Biochemist: The target is a bacterial DUF1902 domain-containing protein: MPARKTIHVKAIWDDEAKVWVAESDDVPGLITEANAWDRLMEKLRVLIPELLEANEILKQAGLPKQF

The starting antibody Fv, numbered sequentially along each chain, is: VH: QVQLQESGPGLVKPSETLSLTCTVSGGSVSSDDNFWGWIRQPPGKGLEWIGSIYSSGRTNYNPSLKSRVTISVDTSKNQFSLKMNSMTAADTAVYYCARGQTFRSRGGVYAYLGAFGYWGQGTLVTVSS VL: QSALTQPPSVSGAPGQRVAISCTGSSANIGAGRLVHWYQQLPRTAPKLLIYGNNKRPSGVPDRFSGSQSGTSASLVITGLQPEDEADYFCQSRDSSLSATVFGTGTKVTVL

Predicted starting complex, target first:
């Protein structure tokens, strides 16, 4: 896993929809929801490293520095 | 292939409520890994996001429109809908429905990327005086 | 409310390179939010062209590329072709509004 500074995730309970909503400025593309806290945590454990990897891979592959 | 089609009246009187429906084919409106949006475009102008609805039924609305907008899903008809109260001439626009893009991880968890990958053809709504 | 700012128009001859800027703020692009781009041909619906700053959906030619730096993003078209004449819109999320925001739009003219 790449070395990272602190990753901040906001989680807010939406009482009408009965879901936790999580998002983060530190993990581009991270917006997700789950109907229980434990389930949200399990999603975040999977999504965060995969999104960080996808963003790093996309930056390296999609942005030729010589242009 | 997922296809989206807007339906509803093309003419609305001032102060009345607009009701539009988006029919989804080639996919399910209730799929866990999708979200759905409404976007409008006044003639000759840019795009304005109206709001989105997620698989849970949670909605998120443009703050400038929030007080008069409702987005909902009818799973039995495979549709989602827009209601917008108190229409004025400024609301004359082409209205699009769209399906949101998601990031899928191993094991079927998803994140909402915020882009709209599939769009309906759009329907012009004119607010007559 | 707030929009991402784009130049109203850009132009180039066939085969040339054009770039379209999308200027945001610390509340959206500068907060690390993804940027997406749409092409809108005359009298048609927008079509997703670039998502996640620089990723192309299937069927989009590699002459289209996107990048992001600071509070701004850029769409580059190389090898400009007559069919690229269209309106182009950027899109991001604004963290302070918890809302999707679109750019003001850029007309690309092929000379």
């Amino acid at each position: 896993m790449p070395a990272r500074k602190t990753i901040h995730v906001k989680a807010i309970w939406d009482d009408e929809a009965k879901v936790w909503v999580a998002e983060s400025d530190d993990v581009p593309g991270l917006i997700t929801e789950a109907n229980a806290w434990d389930r949200l945590m399990e999603k975040l454990r999977v999504l965060i490293p995969e999104l960080l990897e996808a963003n790093e891979i996309l930056k390296q592959a999609g942005l030729p520095k010589q242009f | 292939q997922v296809q989206l089609q807007e339906s509803g009246p093309g003419l609305v009187k001032p102060s009345e409520t607009l009701s539009l429906t988006c029919t989804v084919s080639g996919g399910s409106v209730s799929s866990d890994d999708n979200f759905w949006g409404w976007i409008r475009q006044p003639p000759g102008k840019g795009l304005e996001w109206i709001g989105s609805i997620y698989s849970s039924g949670r909605t998120n609305y443009n703050p400038s429109l929030k007080s008069r907008v409702t987005i909902s899903v009818d799973t039995s008809k495979n549709q989602f809908s827009l209601k917008m109260n108190s229409m004025t001439a400024a609301d004359t626009a082409v209205y699009y429905c769209a399906r949101g893009q998601t990031f899928r991880s191993r094991g079927g968890v998803y994140a909402y990327l915020g882009a709209f990958g599939y769009w309906g053809q759009g329907t012009l709504v004119t607010v007559s005086s | 409310q707030s929009a991402l700012t784009q130049p109203p128009s850009v132009s180039g001859a066939p085969g040339q390179r054009v770039a379209i800027s999308c200027t945001g703020s610390s509340a959206n692009i500068g907060a690390g939010r993804l940027v997406h781009w749409y092409q809108q041909l005359p009298r048609t619906a927008p079509k997703l062209l670039i998502y996640g700053n620089n990723k192309r959906p299937s069927g989009v030619p590699d002459r289209f590329s996107g990048s992001q730096s600071g509070t701004s993003a850029s769409l580059v078209i190389t090898g400009l072709q007559p069919e690229d004449e269209a309106d182009y819109f950027c899109q991001s999320r604004d963290s302070s509004l918890s809302a999707t925001v679109f750019g003001t739009g850029t007309k690309v003219t092929v000379l």

Structural biologist: All structures and binding effects here come from prediction, not laboratory measurement.

Biochemist: What happens with VH Ala111 to Val? This CDR-H3 alanine rests against target Leu47.

Structural biologist: The predicted effect is strongly negative. No reliable complex emerges, perhaps because a branched side chain cannot fit against that helix.

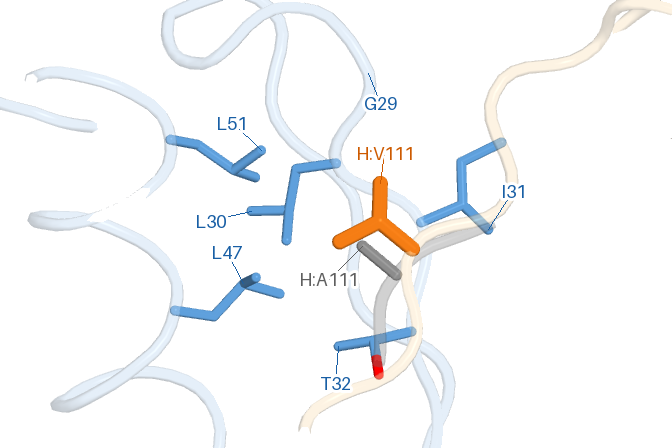
VH Ala111 to Val near target Ile31 and Leu47, with the old side chain gray, the new orange and target residues blue. Only one of the repeated predictions is pictured each time, with dashes for its possible hydrogen bonds; the discussion ignores those that don't recur across predictions.

Biochemist: Next are VH Ser56 to Glu, VH Tyr112 to Met and VL Asn54 to Ile. Ser56 and Tyr112 hydrogen-bond to target Glu33, Tyr112 also lies along target residues 31–33, and Asn54 touches target Leu58.

Structural biologist: This mutant ranks far lower, with no dependable placement. Swapping hydrogen-bond donors for an acid and a methionine may disturb Glu33, but the replacements cannot be judged separately.

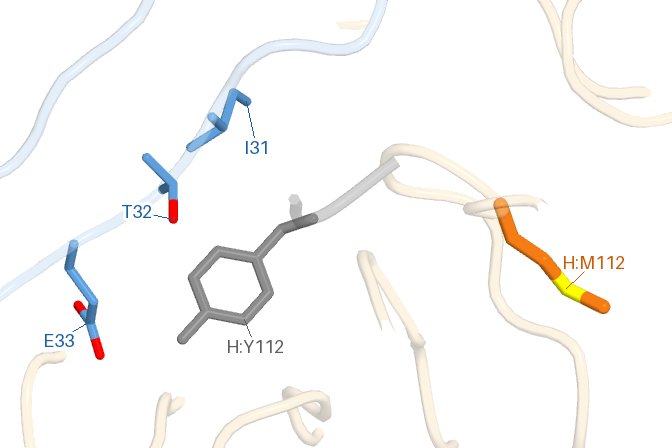
VH Tyr112 to Met, overlaid on the earlier pose beside target Ile31, Thr32 and Glu33.

Biochemist: And VH Arg58 to Tyr, in CDR-H2? The arginine salt-bridges target Glu33 and contacts Asp14, Ala17 and Val21.

Structural biologist: It is predicted to be harmful. Tyrosine keeps Asp14 and Val21 but loses Ala17 and the salt bridge, and VH Ser56 loses its backbone hydrogen bond to Glu33. This acidic patch probably prefers a positive charge.

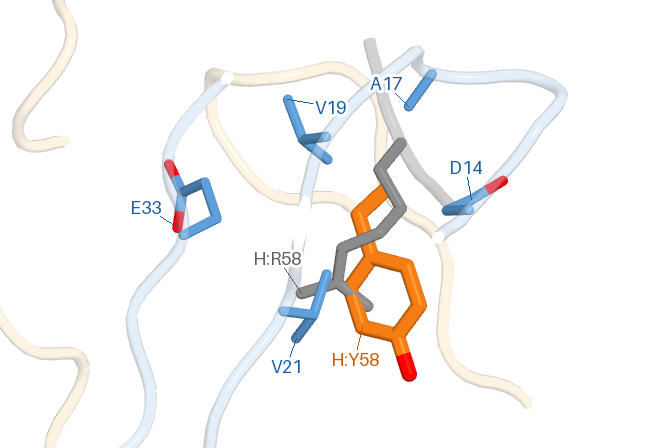
VH Arg58 to Tyr near target Asp14, Val21 and Glu33.

Biochemist: What about VH Phe103 to His, Ser105 to Lys and Ala111 to Tyr? Phe103 covers target Leu47, Glu50 and Leu51, Ser105 grazes that helix, and Ala111 meets Leu47.

Structural biologist: The calculation heavily disfavors them and leaves the docking uncertain. Crowding at 111 would fit the valine result, though the other replacements may contribute.

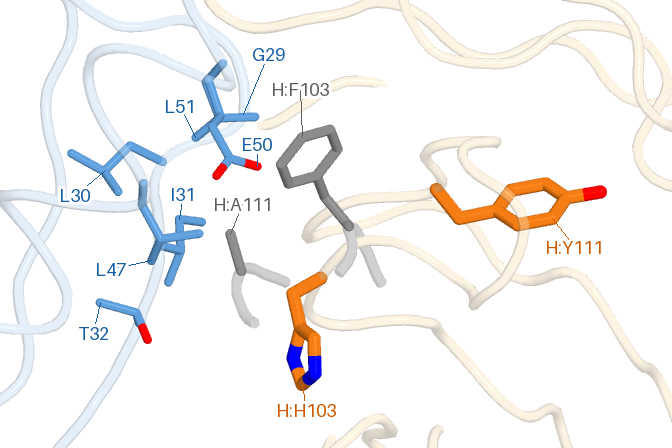
VH Ala111 to Tyr and Phe103 to His, overlaid on the earlier pose near target Leu47 and Leu51.

Biochemist: Take VH Tyr112 to Glu. Tyrosine pairs its backbone with target Ile31, lies across residues 31–33 and hydrogen-bonds to Glu33.

Structural biologist: The mutant is predicted to bind more weakly. The Ile31 interactions survive, but those with Thr32 and Glu33 disappear, as does the VH Ser56 backbone bond. An acid likely suits this acidic strand poorly.

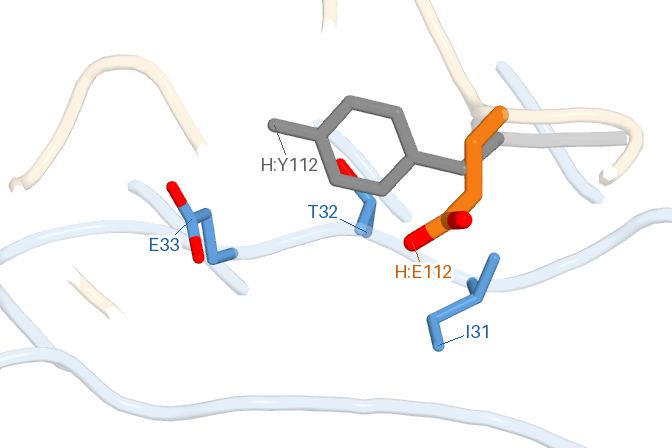
VH Tyr112 to Glu beside target Ile31, Thr32 and Glu33.

Biochemist: How about VH Val109 to Ala? Valine sits against target Lys43, Val46 and Leu47.

Structural biologist: That is predicted to be helpful, and it becomes the working design. Alanine keeps Lys43 and Leu47 while releasing Val46. Less bulk may let the loop settle more comfortably against the helix.

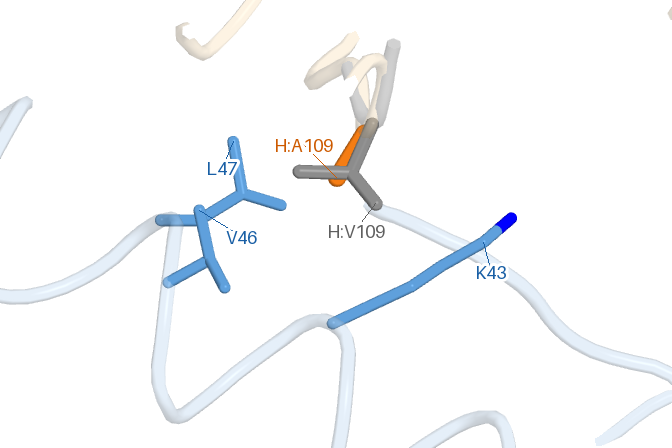
VH Val109 to Ala against target Lys43, Val46 and Leu47.

Biochemist: And VL Arg33 to Lys? This CDR-L1 arginine forms salt bridges with target Glu23 and Asp25.

Structural biologist: It ranks higher and joins the working design. Lysine retains the bridges, VL Arg93 now leans on Glu23, and VL Ser95 loses its hydrogen bond to Asp25. The slimmer cation may leave Arg93 more room.

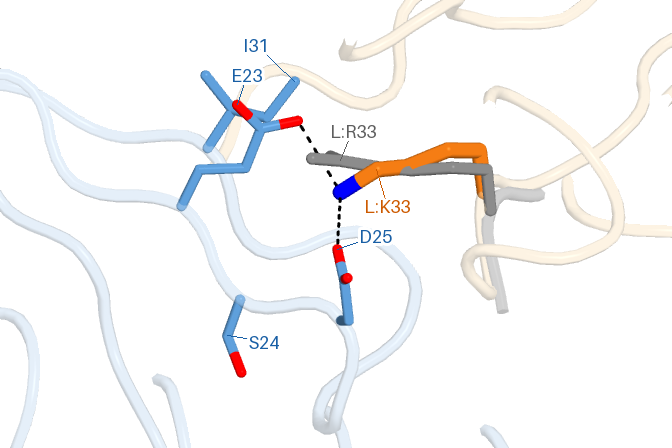
VL Arg33 to Lys near target Glu23 and Asp25.

Biochemist: Now VH Tyr54 to His, Tyr112 to Ser and Leu113 to Val. Tyr54 brushes target Glu33, Tyr112 covers that strand, and Leu113 touches target Gly29.

Structural biologist: Together they are predicted to be very harmful, yielding no trustworthy complex. Losing the ring at 112 is a plausible cause, though not isolated here.

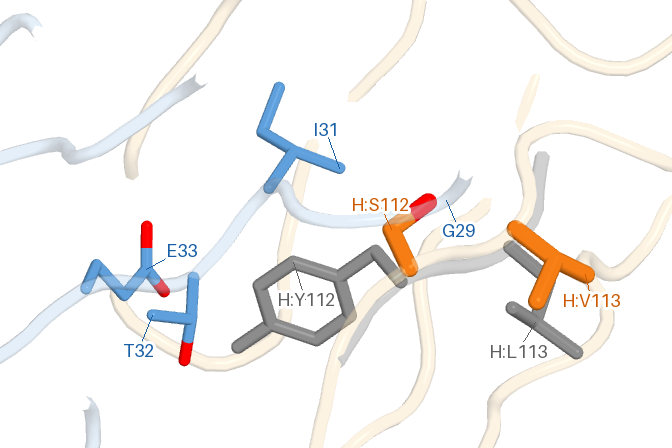
VH Tyr112 to Ser and Leu113 to Val near target Gly29, Ile31 and Glu33.

Biochemist: What of VH Arg106 to Asp? Arginine meets target Glu50 through packing, a salt bridge and a backbone hydrogen bond.

Structural biologist: Predicted binding is much weaker. The backbone bond remains, but like charges now sit close together, and VH Tyr112 loses its hydrogen bond to target Glu33. Uncompensated repulsion is the likely cost.

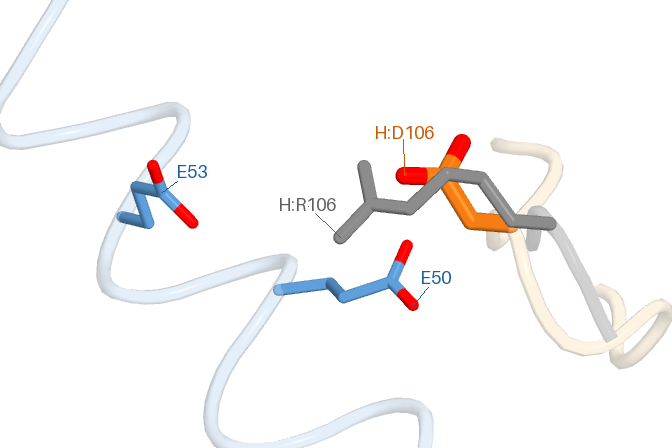
VH Arg106 to Asp near target Glu50 and Glu53.

Biochemist: Consider VH Phe103 to Arg, VH Leu113 to Gly and VL Leu34 to Gly. Phe103 contacts the target helix and Phe67, while the leucines cover the target's Pro28–Gly29 loop.

Structural biologist: The predicted effect is severely negative, and the binding geometry is unresolved. Removing so much hydrophobic surface probably undermines the interface, with no single culprit identifiable.

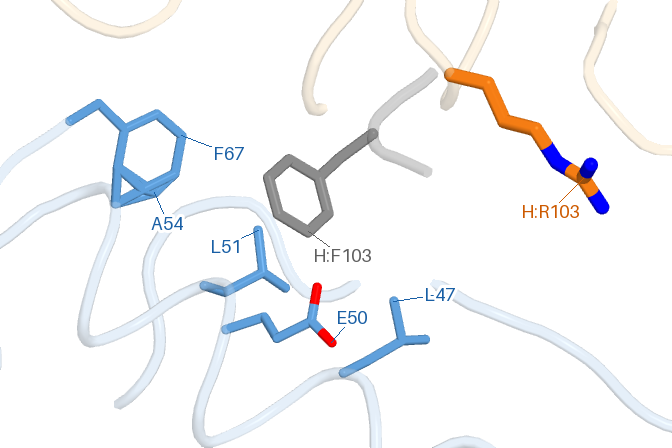
VH Phe103 to Arg, overlaid on the earlier pose near target Leu47, Leu51 and Phe67.

Biochemist: And VH Tyr110 to Ala? Its backbone hydrogen-bonds to target Thr32.

Structural biologist: That is predicted to be harmless, with no clear gain, so the working design keeps tyrosine. Alanine makes the same bond, suggesting that the ring adds little.

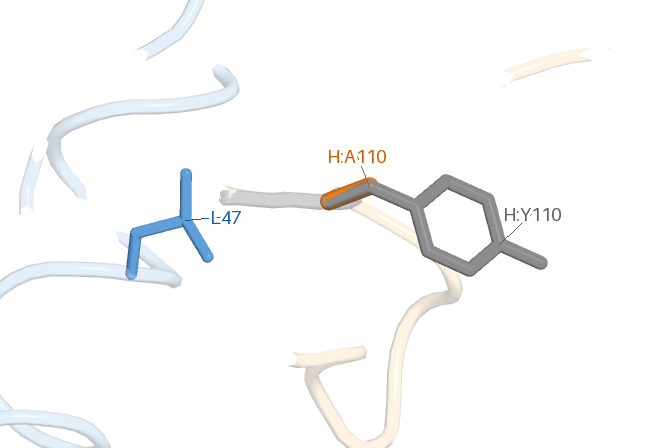
VH Tyr110 to Ala near target Leu47.

Biochemist: What about VH Phe35 to Tyr, Arg106 to Asp and Gly117 to Asp together? Arg106 pairs with target Glu50; the others have no consistent target contact.

Structural biologist: The calculation favors this mutant, and all three replacements enter the working design. Asp106 still faces Glu50 but now salt-bridges target Lys65, which may offset the repulsion. VH Phe103 also reaches Lys65, and VH Leu113 meets target Phe67. Since Asp106 alone is disfavored, Tyr35, Asp117 or both may help indirectly; they still make no steady contact, so the mechanism is unclear.

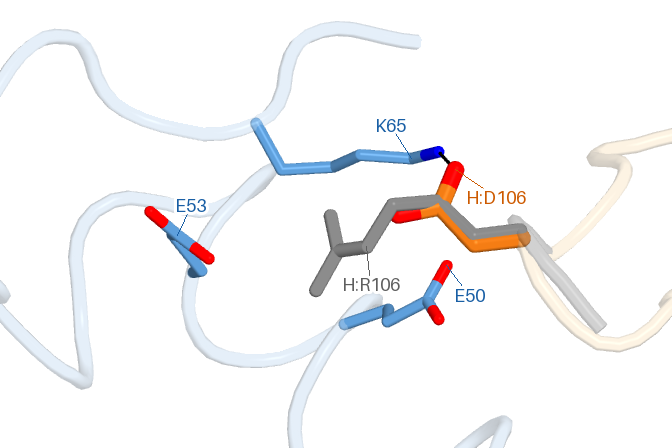
VH Arg106 to Asp near target Glu50, Glu53 and Lys65.

Biochemist: Then VH Ala109 to Ser, VL Ala31 to Leu and VL Gly32 to Tyr? Ala109 touches target Lys43 and Leu47; the VL pair skims the target's Asp25 loop.

Structural biologist: This ranks much lower. Ser109 and Leu31 keep similar contacts, while Tyr32 hydrogen-bonds to target Lys5 and spreads over Asp25, Asp26, Pro28 and Ile57. However, VH Phe103 loses target Lys65 and Phe67, and the VH Asp106 salt bridge breaks. Those losses may outweigh the additions.

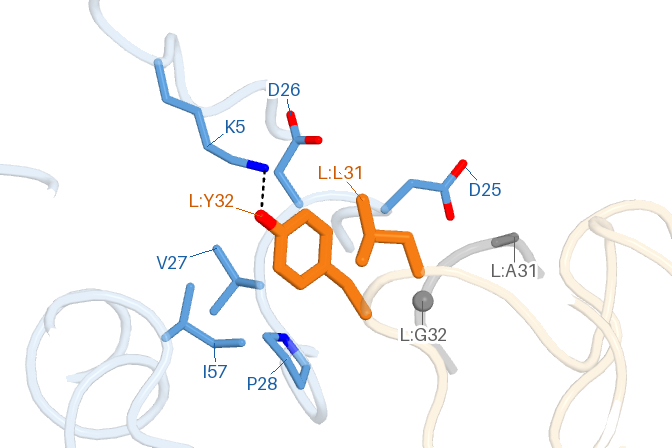
VL Gly32 to Tyr and Ala31 to Leu near target Lys5, Asp25 and Pro28.

Biochemist: How does VL Arg93 to Tyr fare? This CDR-L3 arginine lies against target Glu23 and salt-bridges it.

Structural biologist: It is predicted to bind far more weakly. Tyrosine hardly reaches Glu23, and the lost charge pairing probably explains the drop.

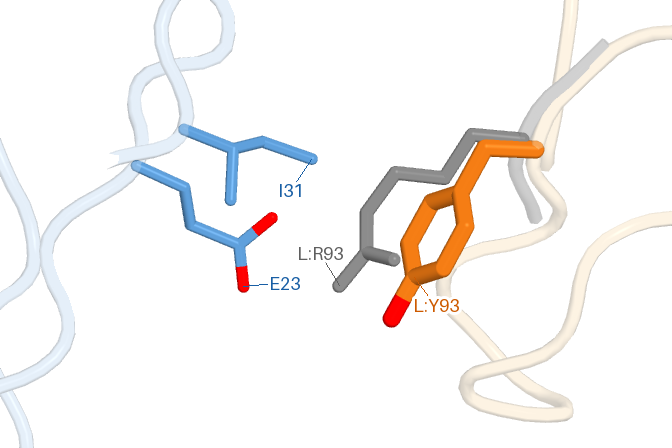
VL Arg93 to Tyr near target Glu23 and Ile31.

Biochemist: And VL Ala31 to Arg? Alanine only grazes target Asp25.

Structural biologist: The predicted effect is neutral, so alanine stays. Arginine rests on Asp25 without a salt bridge, perhaps explaining the lack of benefit. VH Ser56 regains its backbone bond to target Glu33, while VH Asp106 loses packing against target Glu50.

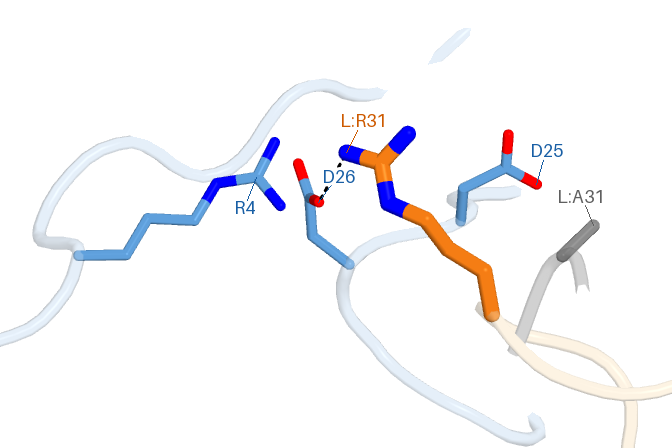
VL Ala31 to Arg near target Arg4, Asp25 and Asp26.

Biochemist: What about VH Tyr112 to Trp, VH Leu113 to Phe and VL Ala31 to Gln? They start against the target's Ile31–Glu33 strand, Phe67 and, faintly, Asp25, respectively.

Structural biologist: The calculation strongly disfavors the combination. Trp112 covers the strand but lacks the Glu33 hydrogen bond, Phe113 shifts to target Gly29 and Leu51, and Gln31 hydrogen-bonds to Asp25. VH Phe103 loses target Lys65 and Phe67. The larger rings may disrupt that region, though no replacement is isolated.

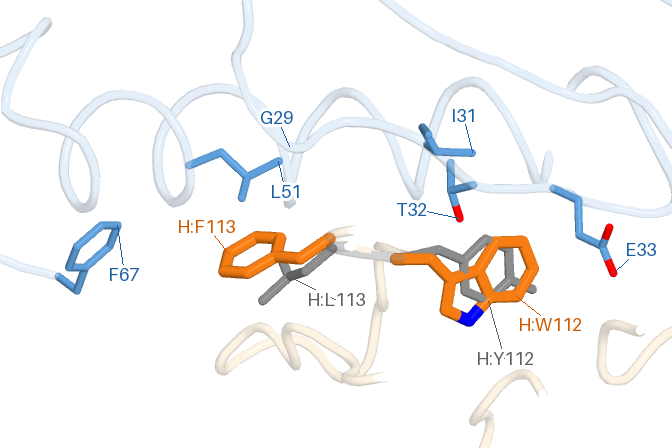
VH Tyr112 to Trp and Leu113 to Phe near target Glu33, Leu51 and Phe67.

Biochemist: Which design comes out best?

Structural biologist: The one carrying VH Tyr35, Asp106, Ala109 and Asp117 with VL Lys33. It ranks far above the start, with a confidently predicted interface: VH: QVQLQESGPGLVKPSETLSLTCTVSGGSVSSDDNYWGWIRQPPGKGLEWIGSIYSSGRTNYNPSLKSRVTISVDTSKNQFSLKMNSMTAADTAVYYCARGQTFRSDGGAYAYLGAFDYWGQGTLVTVSS VL: QSALTQPPSVSGAPGQRVAISCTGSSANIGAGKLVHWYQQLPRTAPKLLIYGNNKRPSGVPDRFSGSQSGTSASLVITGLQPEDEADYFCQSRDSSLSATVFGTGTKVTVL

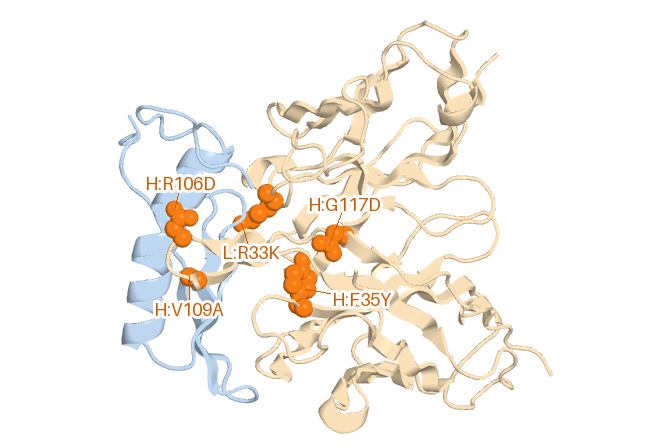
The final complex, with the target pale blue, the binder pale orange and changed side chains as orange spheres.

Biochemist: So what does this target want?

Structural biologist: The predictions favor positive charges facing its acidic strands and loop: VH Arg58 at Glu33, VL Arg93 at Glu23, and VL Lys33 at Glu23 and Asp25. They favor tyrosine at VH 112, covering the target's Ile31–Glu33 strand and hydrogen-bonding to Glu33, while VH 110 seems to need only its backbone.

Against the target helix around Leu47, they prefer small alanines at VH 109 and 111. VH Phe103, VH Leu113 and VL Leu34 supply hydrophobic cover for the helix, Phe67 and the Pro28 loop, although their replacements appear only in combinations.

The predictions argue against bulk at VH 111, an acid at VH 112 and tyrosine in place of the salt-bridging arginines. Aspartate at VH 106 is favored only alongside VH Tyr35 and Asp117, where it reaches target Lys65.